# Mutating an antibody Fv against UPF0102 protein A0U89_06760

The target is UPF0102 protein A0U89_06760 from Acetobacteraceae.

Target sequence: MSYRTGLAAEERAASLLVQEGWEILARRVRTPFGELDLIAANNEMLLMVEVKRRATLVDAAFSVSRRQAERLLAATDFILQTKPDWQREDTRFDILILDAELRVRRVKDALRLM

Starting Fv: VH: EVQLQQSGPVLVKPGASVKISCKASGYTSTFFFMHWVRQSNGKSLEWIGRISAYSGGTSYKHNFKDKASLTVDKSSSTAYMELHSLTSEDSAVYYCARNSFGYWGQGTTLTVSS VL: QAVVTQESALTTSPGETVTLTCRSSTGAVTDGYSANWVQEKPDHLFTGLIAGTSNRFPGVPARFSGSLIGDKAALTITGAQTEDEAIYFCALNYDLHWVFGGGTKLTVL

The two are predicted to dock like this:
């Protein structure tokens, strides 16, 4: 199955974050180092969220490649230089994996291995 | 629990250089900036500069760009500030602080005396 | 060269509301300055209180709040307590460099 619209997966992801008490700061943020899918925050934490779509959640064994991790970190570093008011004391990277029925699997703190 | 542990107090003569360390421990989330700030006479704070823990990119207040050199060693989670051509006017307590100044090191007292 | 100005000293009493201010020499303080507030306790302990003008750090008591009031950034302590006696610094961001104010010594009697 190819993409249904990326908007459906991103809308579902954003809705879940809001239900958990996150404020959505921005979506689909372009940087010289790549696009960030969702940026959310609370008083403690800046949350960077990558939204991935898979045919099923069973196939969602997931790890972040070193190259993808380096791109996400570079993009975030760039954004915080231009948006210092978005910075929080902690930053976390989560992956939300959605199937065709928009069921969600979460990978919290996906870049912690640094 | 996050801790920033700085190197111990330093007494040097005018003209010397010193290197102050700031080791982050108890920390598992990603952070992006380490700031350096000095406090003279127990009163005013002066922001010296910051370094990106990811990219190593630096920014300095203009009057410190020839005084201070910031580096980071990711493998040891340690930030460094080297201070050059010291004079008695550089005597102060020097602090590291991360991101939005939420966590601070304990301070390193620098005394420059003939 | 930007100068950040704070009251040098303020006195309050337990239970009172007190507001500390932070002014920029370059003009009105807007959200773009990302005003941050830091507390220095007498044993040289520095702790962040507020980032991004209004975002309270974890563990900071709810009596501390940050805002913009008129052309200044402000730290308000609603119901001051004796342990709030400290020096309070604000820092403003000017295009990715920071300038600290001179600090406000708050006395709680």
């Amino acid at each position: 199955m190819s993409y249904r619209t990326g908007l459906a997966a991103e809308e579902r992801a954003a809705s879940l974050l809001v239900q958990e008490g996150w404020e959505i700061l921005a979506r689909r943020v372009r940087t010289p180092f790549g696009e960030l899918d969702l940026i959310a925050a609370n008083n403690e934490m800046l949350l960077m969220v990558e939204v991935k779509r898979r045919a099923t959640l069973v196939d969602a064994a997931f790890s972040v490649s070193r190259r993808q991790a380096e791109r996400l970190l570079a993009a975030t570093d760039f954004i915080l230089q231009t948006k210092p008011d978005w910075q929080r004391e902690d930053t976390r990277f989560d992956i939300l994996i959605l199937d065709a029925e928009l069921r969600v699997r979460r990978v919290k703190d996906a870049l912690r291995l640094m | 629990e996050v801790q920033l542990q700085q190197s111990g107090p330093v007494l040097v003569k005018p003209g010397a250089s010193v290197k102050i360390s700031c080791k982050a421990s108890g920390y598992t989330s990603t952070f992006f900036f380490m700031h350096w700030v000095r406090q003279s006479n127990g009163k005013s704070l002066e922001w010296i500069g910051r370094i990106s823990a990811y990219s190593g990119g630096t920014s300095y207040k203009h009057n410190f760009k020839d005084k201070a050199s910031l580096t980071v060693d990711k493998s040891s989670s340690t930030a460094y500030m080297e201070l050059h051509s010291l004079t008695s006017e550089d005597s102060a307590v020097y602090y590291c602080a991360r991101n939005s100044f939420g966590y601070w090191g304990q301070g390193t007292t620098l005394t420059v005396s003939s | 060269q930007a100068v950040v100005t704070q009251e040098s000293a303020l006195t309050t009493s337990p239970g009172e509301t007190v507001t500390l201010t932070c002014r920029s020499s370059t003009g009105a303080v807007t959200d773009g300055y990302s005003a941050n507030w830091v507390q220095e306790k007498p044993d040289h302990l520095f702790t962040g209180l507020i980032a991004g003008t209004s975002n309270r750090f974890p563990g900071v008591p709810a009596r501390f709040s940050g805002s913009l009031i008129g052309d200044k950034a402000a730290l308000t302590i609603t119901g001051a307590q004796t342990e709030d006696e400290a020096i309070y610094f604000c820092a403003l961001n000017y295009d990715l460099h920071w300038v600290f104010g001179g600090g406000t010594k708050l006395t709680v009697l």

All structures and changes in binding here are computed predictions, and none has been checked by measurement.

## CDR-H1 and the hydrophobic patch

The first design is H:F31→Y, at a phenylalanine with no stable target contact. (H: and L: mark the binder's heavy and light chains, each numbered sequentially; target residues have no prefix.) With this mutation, the Fv likely ranks above the start as a binder, and it becomes the reference, the design that further mutations build on. The tyrosine packs against L73 and F93, so it probably helps by burying its ring on hydrophobic surface. H:R50 also gains a hydrogen bond to Q81.

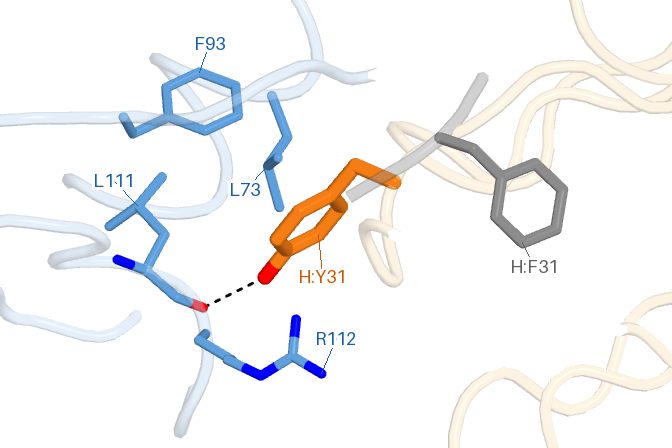
H:F31→Y, with the old side chain in gray, the new one in orange, and target L73, F93, L111 and R112 in blue. Here and below, any dashes link polar atoms that lie close in one sampled model; the discussion ignores those that don't recur across predictions.

## CDR-L1 and CDR-H2 along the helical face

L:S34→N replaces a serine that sits against P84 and D85. This design is predicted to underperform the reference by a wide margin. It has no reliable bound structure to inspect, but the larger amide may not fit so close to the target.

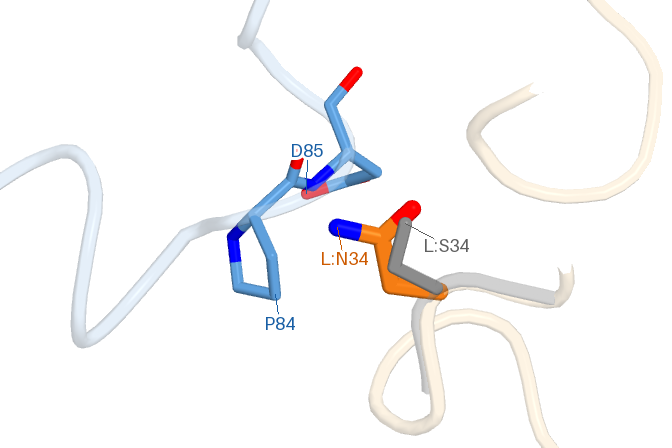
L:S34→N laid onto the reference pose, beside target P84 and D85.

H:R50→H changes an arginine that forms a salt bridge with D77 and both hydrogen-bonds to and lies against Q81. Introducing histidine sharply lowers predicted affinity. The binding mode becomes uncertain; a shorter, mostly neutral side chain presumably cannot supply arginine's reach or charge.

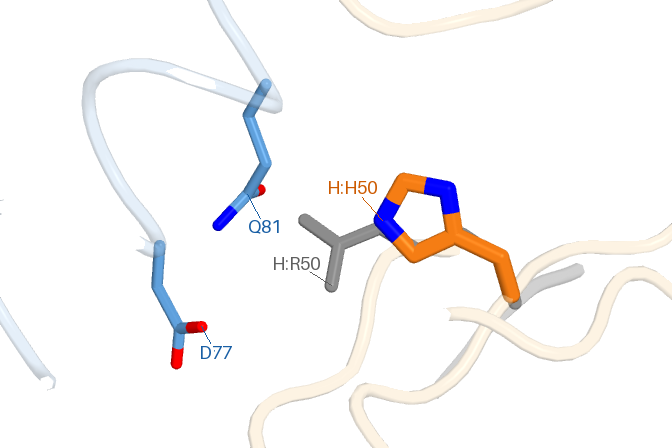
H:R50→H with target D77 and Q81.

L:Y33→Q swaps out a tyrosine that only grazes D85. Computationally, the mutation weakens binding. Glutamine finds no lasting contact, and the heavy-chain contacts rearrange, with some gains but with H:Y54 leaving T76 and L80. The ring may support the interface indirectly, since its own contact explains little.

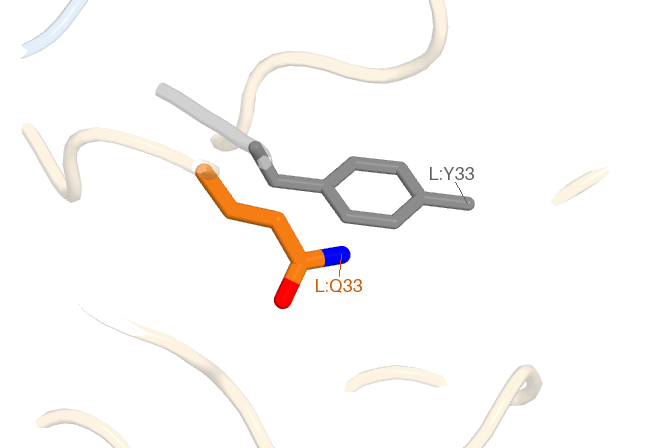
L:Y33→Q, with no target residue near enough to draw.

H:S52→K replaces a serine hydrogen-bonded to D77. Binding drops steeply, per the model. No trustworthy pose emerges. Lysine complements aspartate in charge, so the likelier problem is a long side chain in a space suited to a small hydroxyl.

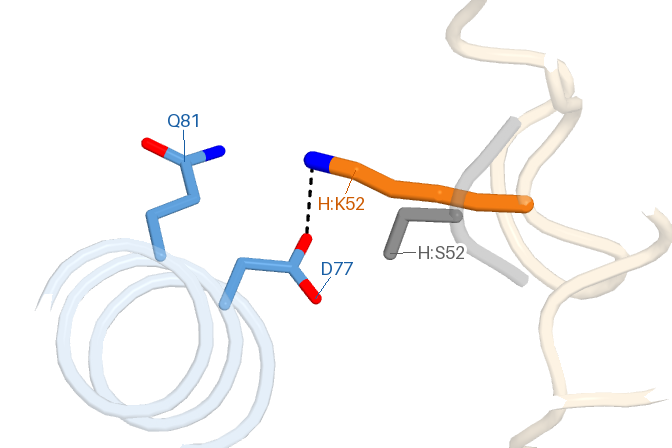
H:S52→K with target D77 and Q81.

## Around target D77 and the D85–D90 stretch

L:N55→R lengthens a CDR-L2 residue that just brushes D85 and R88. With arginine, the binder likely ranks above the reference, and the mutation is carried forward with H:Y31. Arginine hydrogen-bonds to the backbone of D85 and Q87 and lies against R88. These contacts apparently outweigh having two positive charges close together.

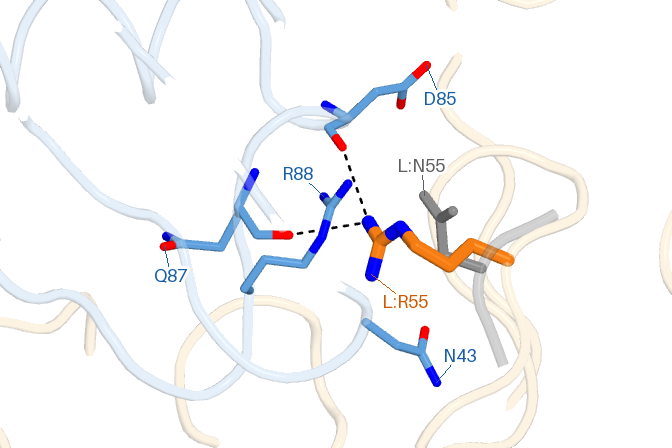
L:N55→R with target N43, D85, Q87 and R88.

H:S52→G removes the side chain that hydrogen-bonds to D77. In the predictions, this design falls far short of the reference. Glycine hardly reaches D77, and CDR-H1 loses contacts with D90 and F93. Taken with the lysine result, this suggests the position needs both small size and a hydrogen-bonding group.

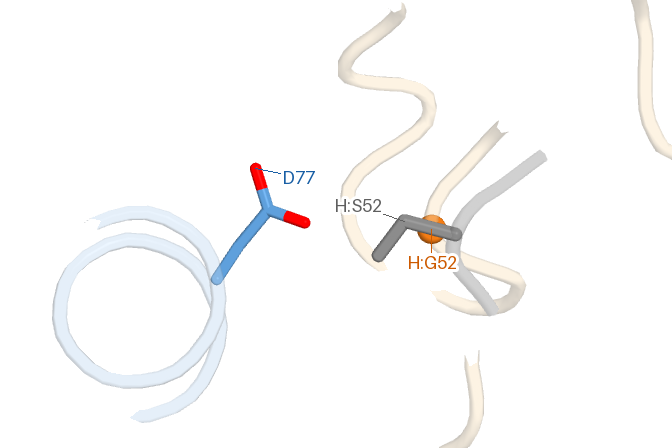
H:S52→G beside target D77.

The next design combines H:T30→K, H:F33→N and L:F57→L. In the reference, H:T30 has no persistent contact, H:F33 rests on L80 and Q81, and L:F57 rests on E89. Introducing the three raises predicted affinity, and all are kept in the new reference.

H:K30 hydrogen-bonds to the backbone of R112 and M114, H:N33 hydrogen-bonds to Q87, and L:L57 has no stable partner. Salt bridges also form from H:R50 to D77 and from H:R98 to E89. The richer polar network plausibly repays the lost aromatic packing, though no single mutation can take the credit.

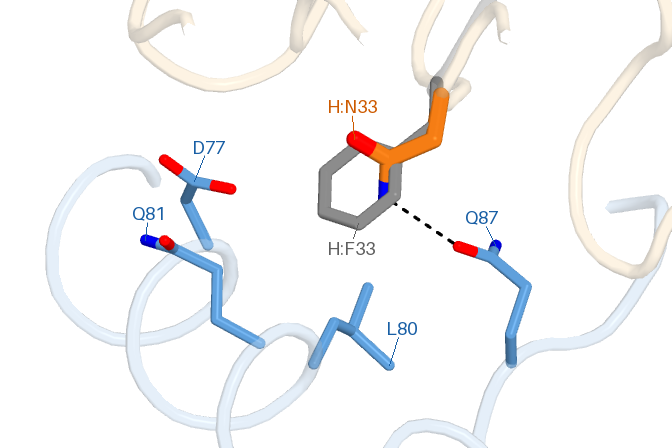
H:F33→N with target D77, L80, Q81 and Q87.

H:Y103→F takes the hydroxyl off a CDR-H3 ring lying against E89. The calculation predicts essentially unchanged binding, so the reference keeps tyrosine. Phenylalanine packs on the same residue, suggesting that the ring is the useful part. The H:R98 salt bridge and an H:N99 hydrogen bond to E89 disappear at no evident cost.

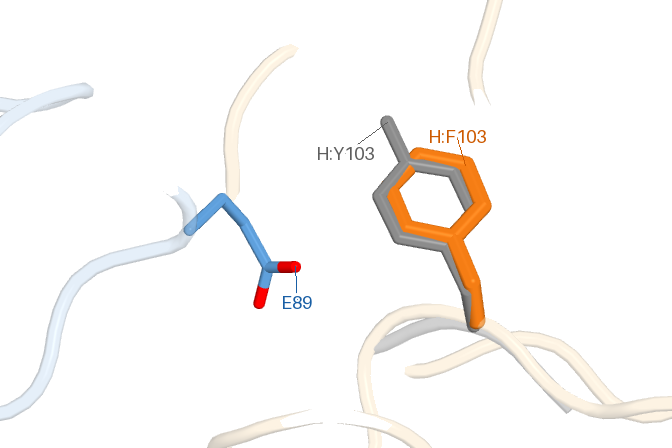
H:Y103→F beside target E89.

H:N33→F, H:N99→D and L:L96→V come together. H:N33 hydrogen-bonds to Q87, and L:L96 packs against Q81. H:N99, in CDR-H3, bonds to Q87 and E89 and to the backbone of R88 and E89. Modelled binding drops heavily.

The restored phenylalanine packs against D77, L80 and Q81, but aspartate holds only Q87 and valine scarcely meets Q81. Aspartate lacks asparagine's donor group and puts a negative charge near E89. That is a plausible cause, but it cannot be separated from the other two mutations.

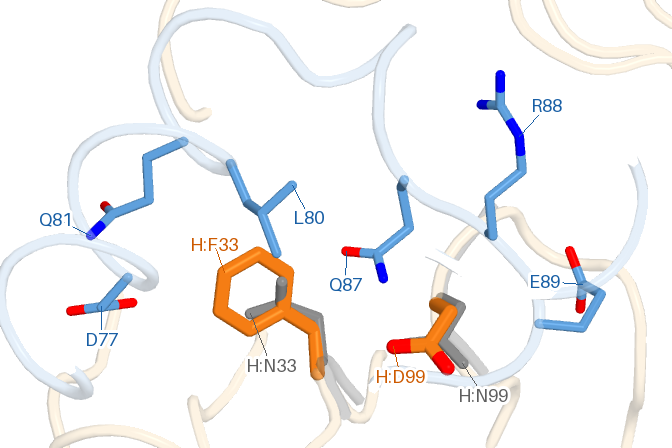
H:N99→D and H:N33→F with target D77, L80, Q81, Q87, R88 and E89.

H:Y27→N alters a CDR-H1 residue in marginal contact with D90. With asparagine, the binder likely ranks alongside the reference, which stays as it is. The new side chain also just skims D90, so this position seems peripheral, although its neighbors H:S29 and H:Y31 lose some contacts.

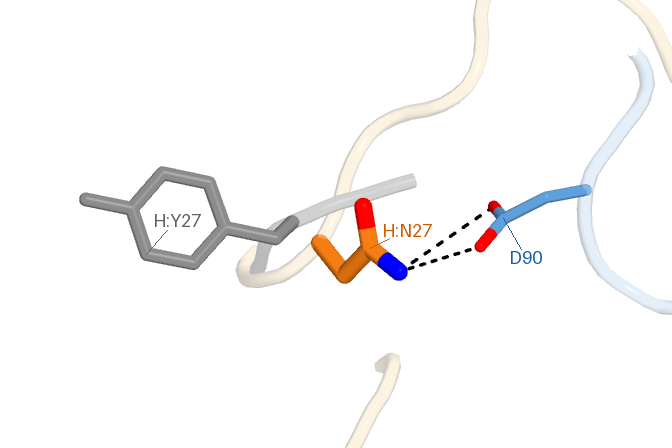
H:Y27→N beside target D90.

## CDR-L2 and the heavy-chain loops

L:R55→N reverts the arginine that now bonds to the Q87 backbone and lies along R88. The revertant is predicted to underperform the reference badly. Asparagine only brushes D85, and H:S29, H:K30 and H:Y54 each lose a hydrogen bond. Both directions of this swap suggest that arginine's reach helps hold the wider interface in place.

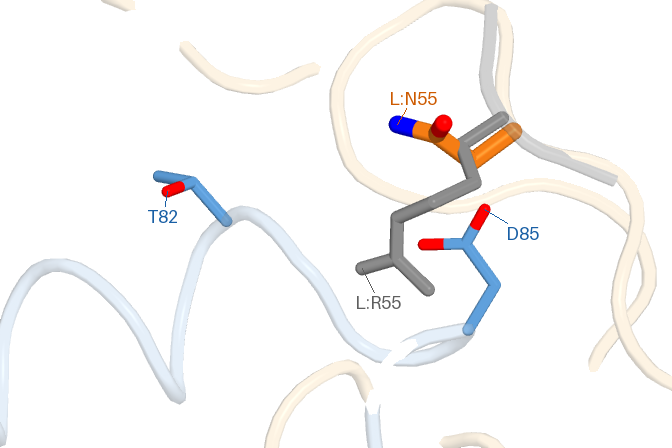
L:R55→N, with the reference binder laid onto the new pose near target T82 and D85.

Another design joins H:Y31→I, H:N99→R and L:P58→K. The tyrosine covers L73, F93 and L111 and bonds to the L111 backbone. The asparagine grips Q87 through E89, and the proline sits against N43 and E44. Introducing this set greatly lowers expected affinity.

Isoleucine keeps L73 but trades F93 and L111 for T76 and L80. Arginine retains the backbone bonds and reaches T91, yet loses the bonds to the Q87 and E89 side chains. Lysine touches only E44. The losses at H:31 and H:99 are reasonable suspects, though this design isolates neither.

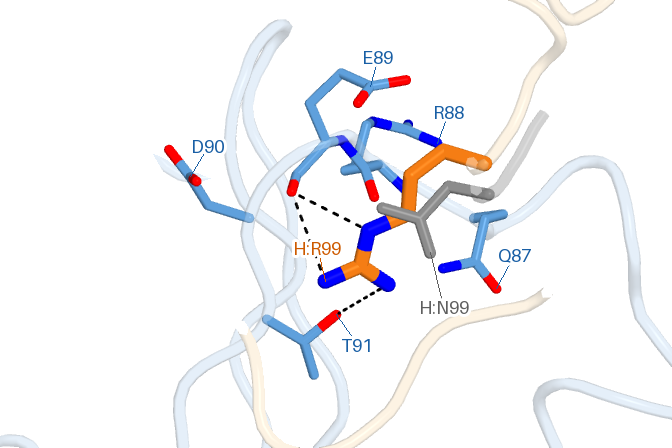
H:N99→R with target Q87, R88, E89, D90 and T91.

L:P58→G, on its own, removes the proline ring from N43 and E44. Computationally, binding is about unchanged, and the proline stays. Glycine makes no sustained contact, so that packing probably contributes little.

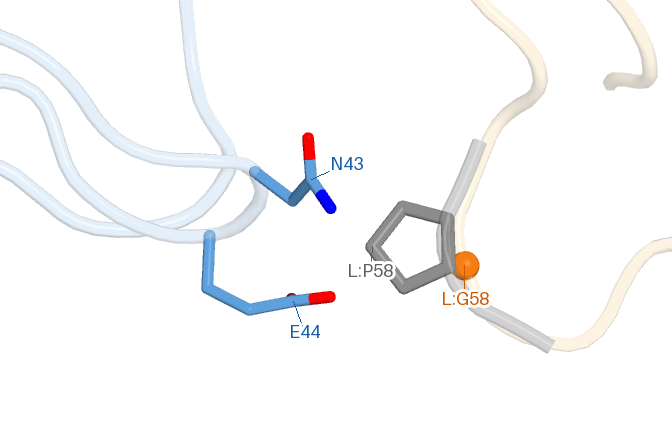
L:P58→G with target N43 and E44.

H:R50→T shortens the arginine that engages D77 and Q81. Binding drops, per the model. Threonine holds neither residue. As with histidine, the likely reason is the loss of a long, positively charged donor that can span both.

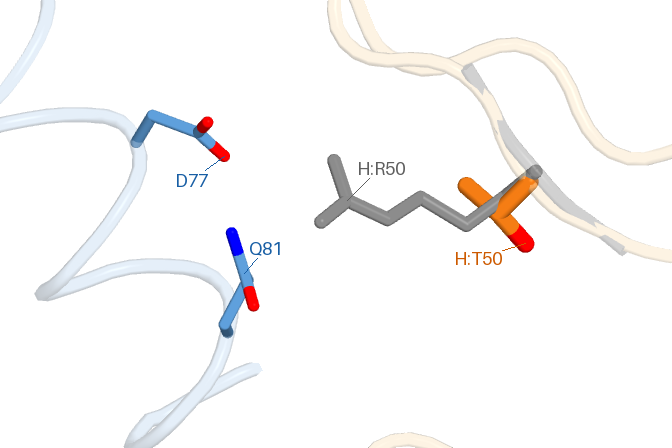
H:R50→T with target D77 and Q81.

## The whole interface

The best design carries H:T30→K, H:F31→Y, H:F33→N, L:N55→R and L:F57→L. It is predicted to bind far better than the start, with a confidently modelled interface.

Final Fv: VH: EVQLQQSGPVLVKPGASVKISCKASGYTSKYFNMHWVRQSNGKSLEWIGRISAYSGGTSYKHNFKDKASLTVDKSSSTAYMELHSLTSEDSAVYYCARNSFGYWGQGTTLTVSS VL: QAVVTQESALTTSPGETVTLTCRSSTGAVTDGYSANWVQEKPDHLFTGLIAGTSRRLPGVPARFSGSLIGDKAALTITGAQTEDEAIYFCALNYDLHWVFGGGTKLTVL

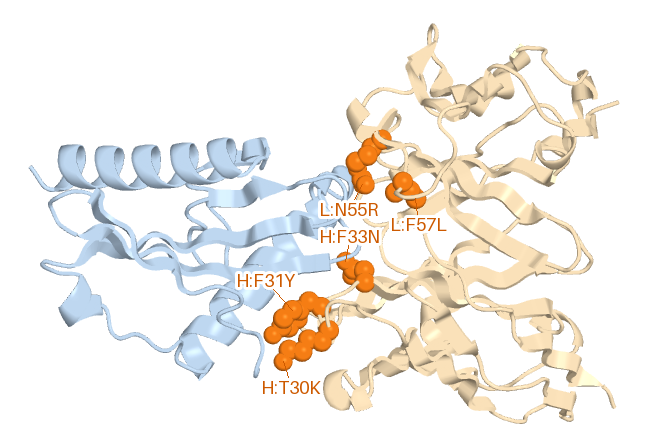
The final complex, with the target in pale blue, the binder in pale orange and the mutated side chains as orange spheres.

On the target's helix, the predictions favor polar partners of the proper length: a long, positive arginine at H:50 for D77 and Q81, and a small serine hydroxyl at H:52 for D77. Over L73, F93 and L111 they favor tyrosine at H:31, with H:Y54 covering neighboring hydrophobic surface.

Along Q87 to E89, they favor hydrogen-bond donors, most clearly arginine at L:55. Neutral amides at H:33 and H:99, and a lysine at H:30 reaching the backbone of R112 and M114, also look useful, though that evidence comes only from combined mutations.

The predictions argue against shortening H:R50 or L:R55, replacing H:S52 with a long side chain or none, enlarging L:S34 to asparagine, or trading the L:Y33 ring for glutamine. H:27, L:58 and the hydroxyl of H:Y103 appear to leave more room for change.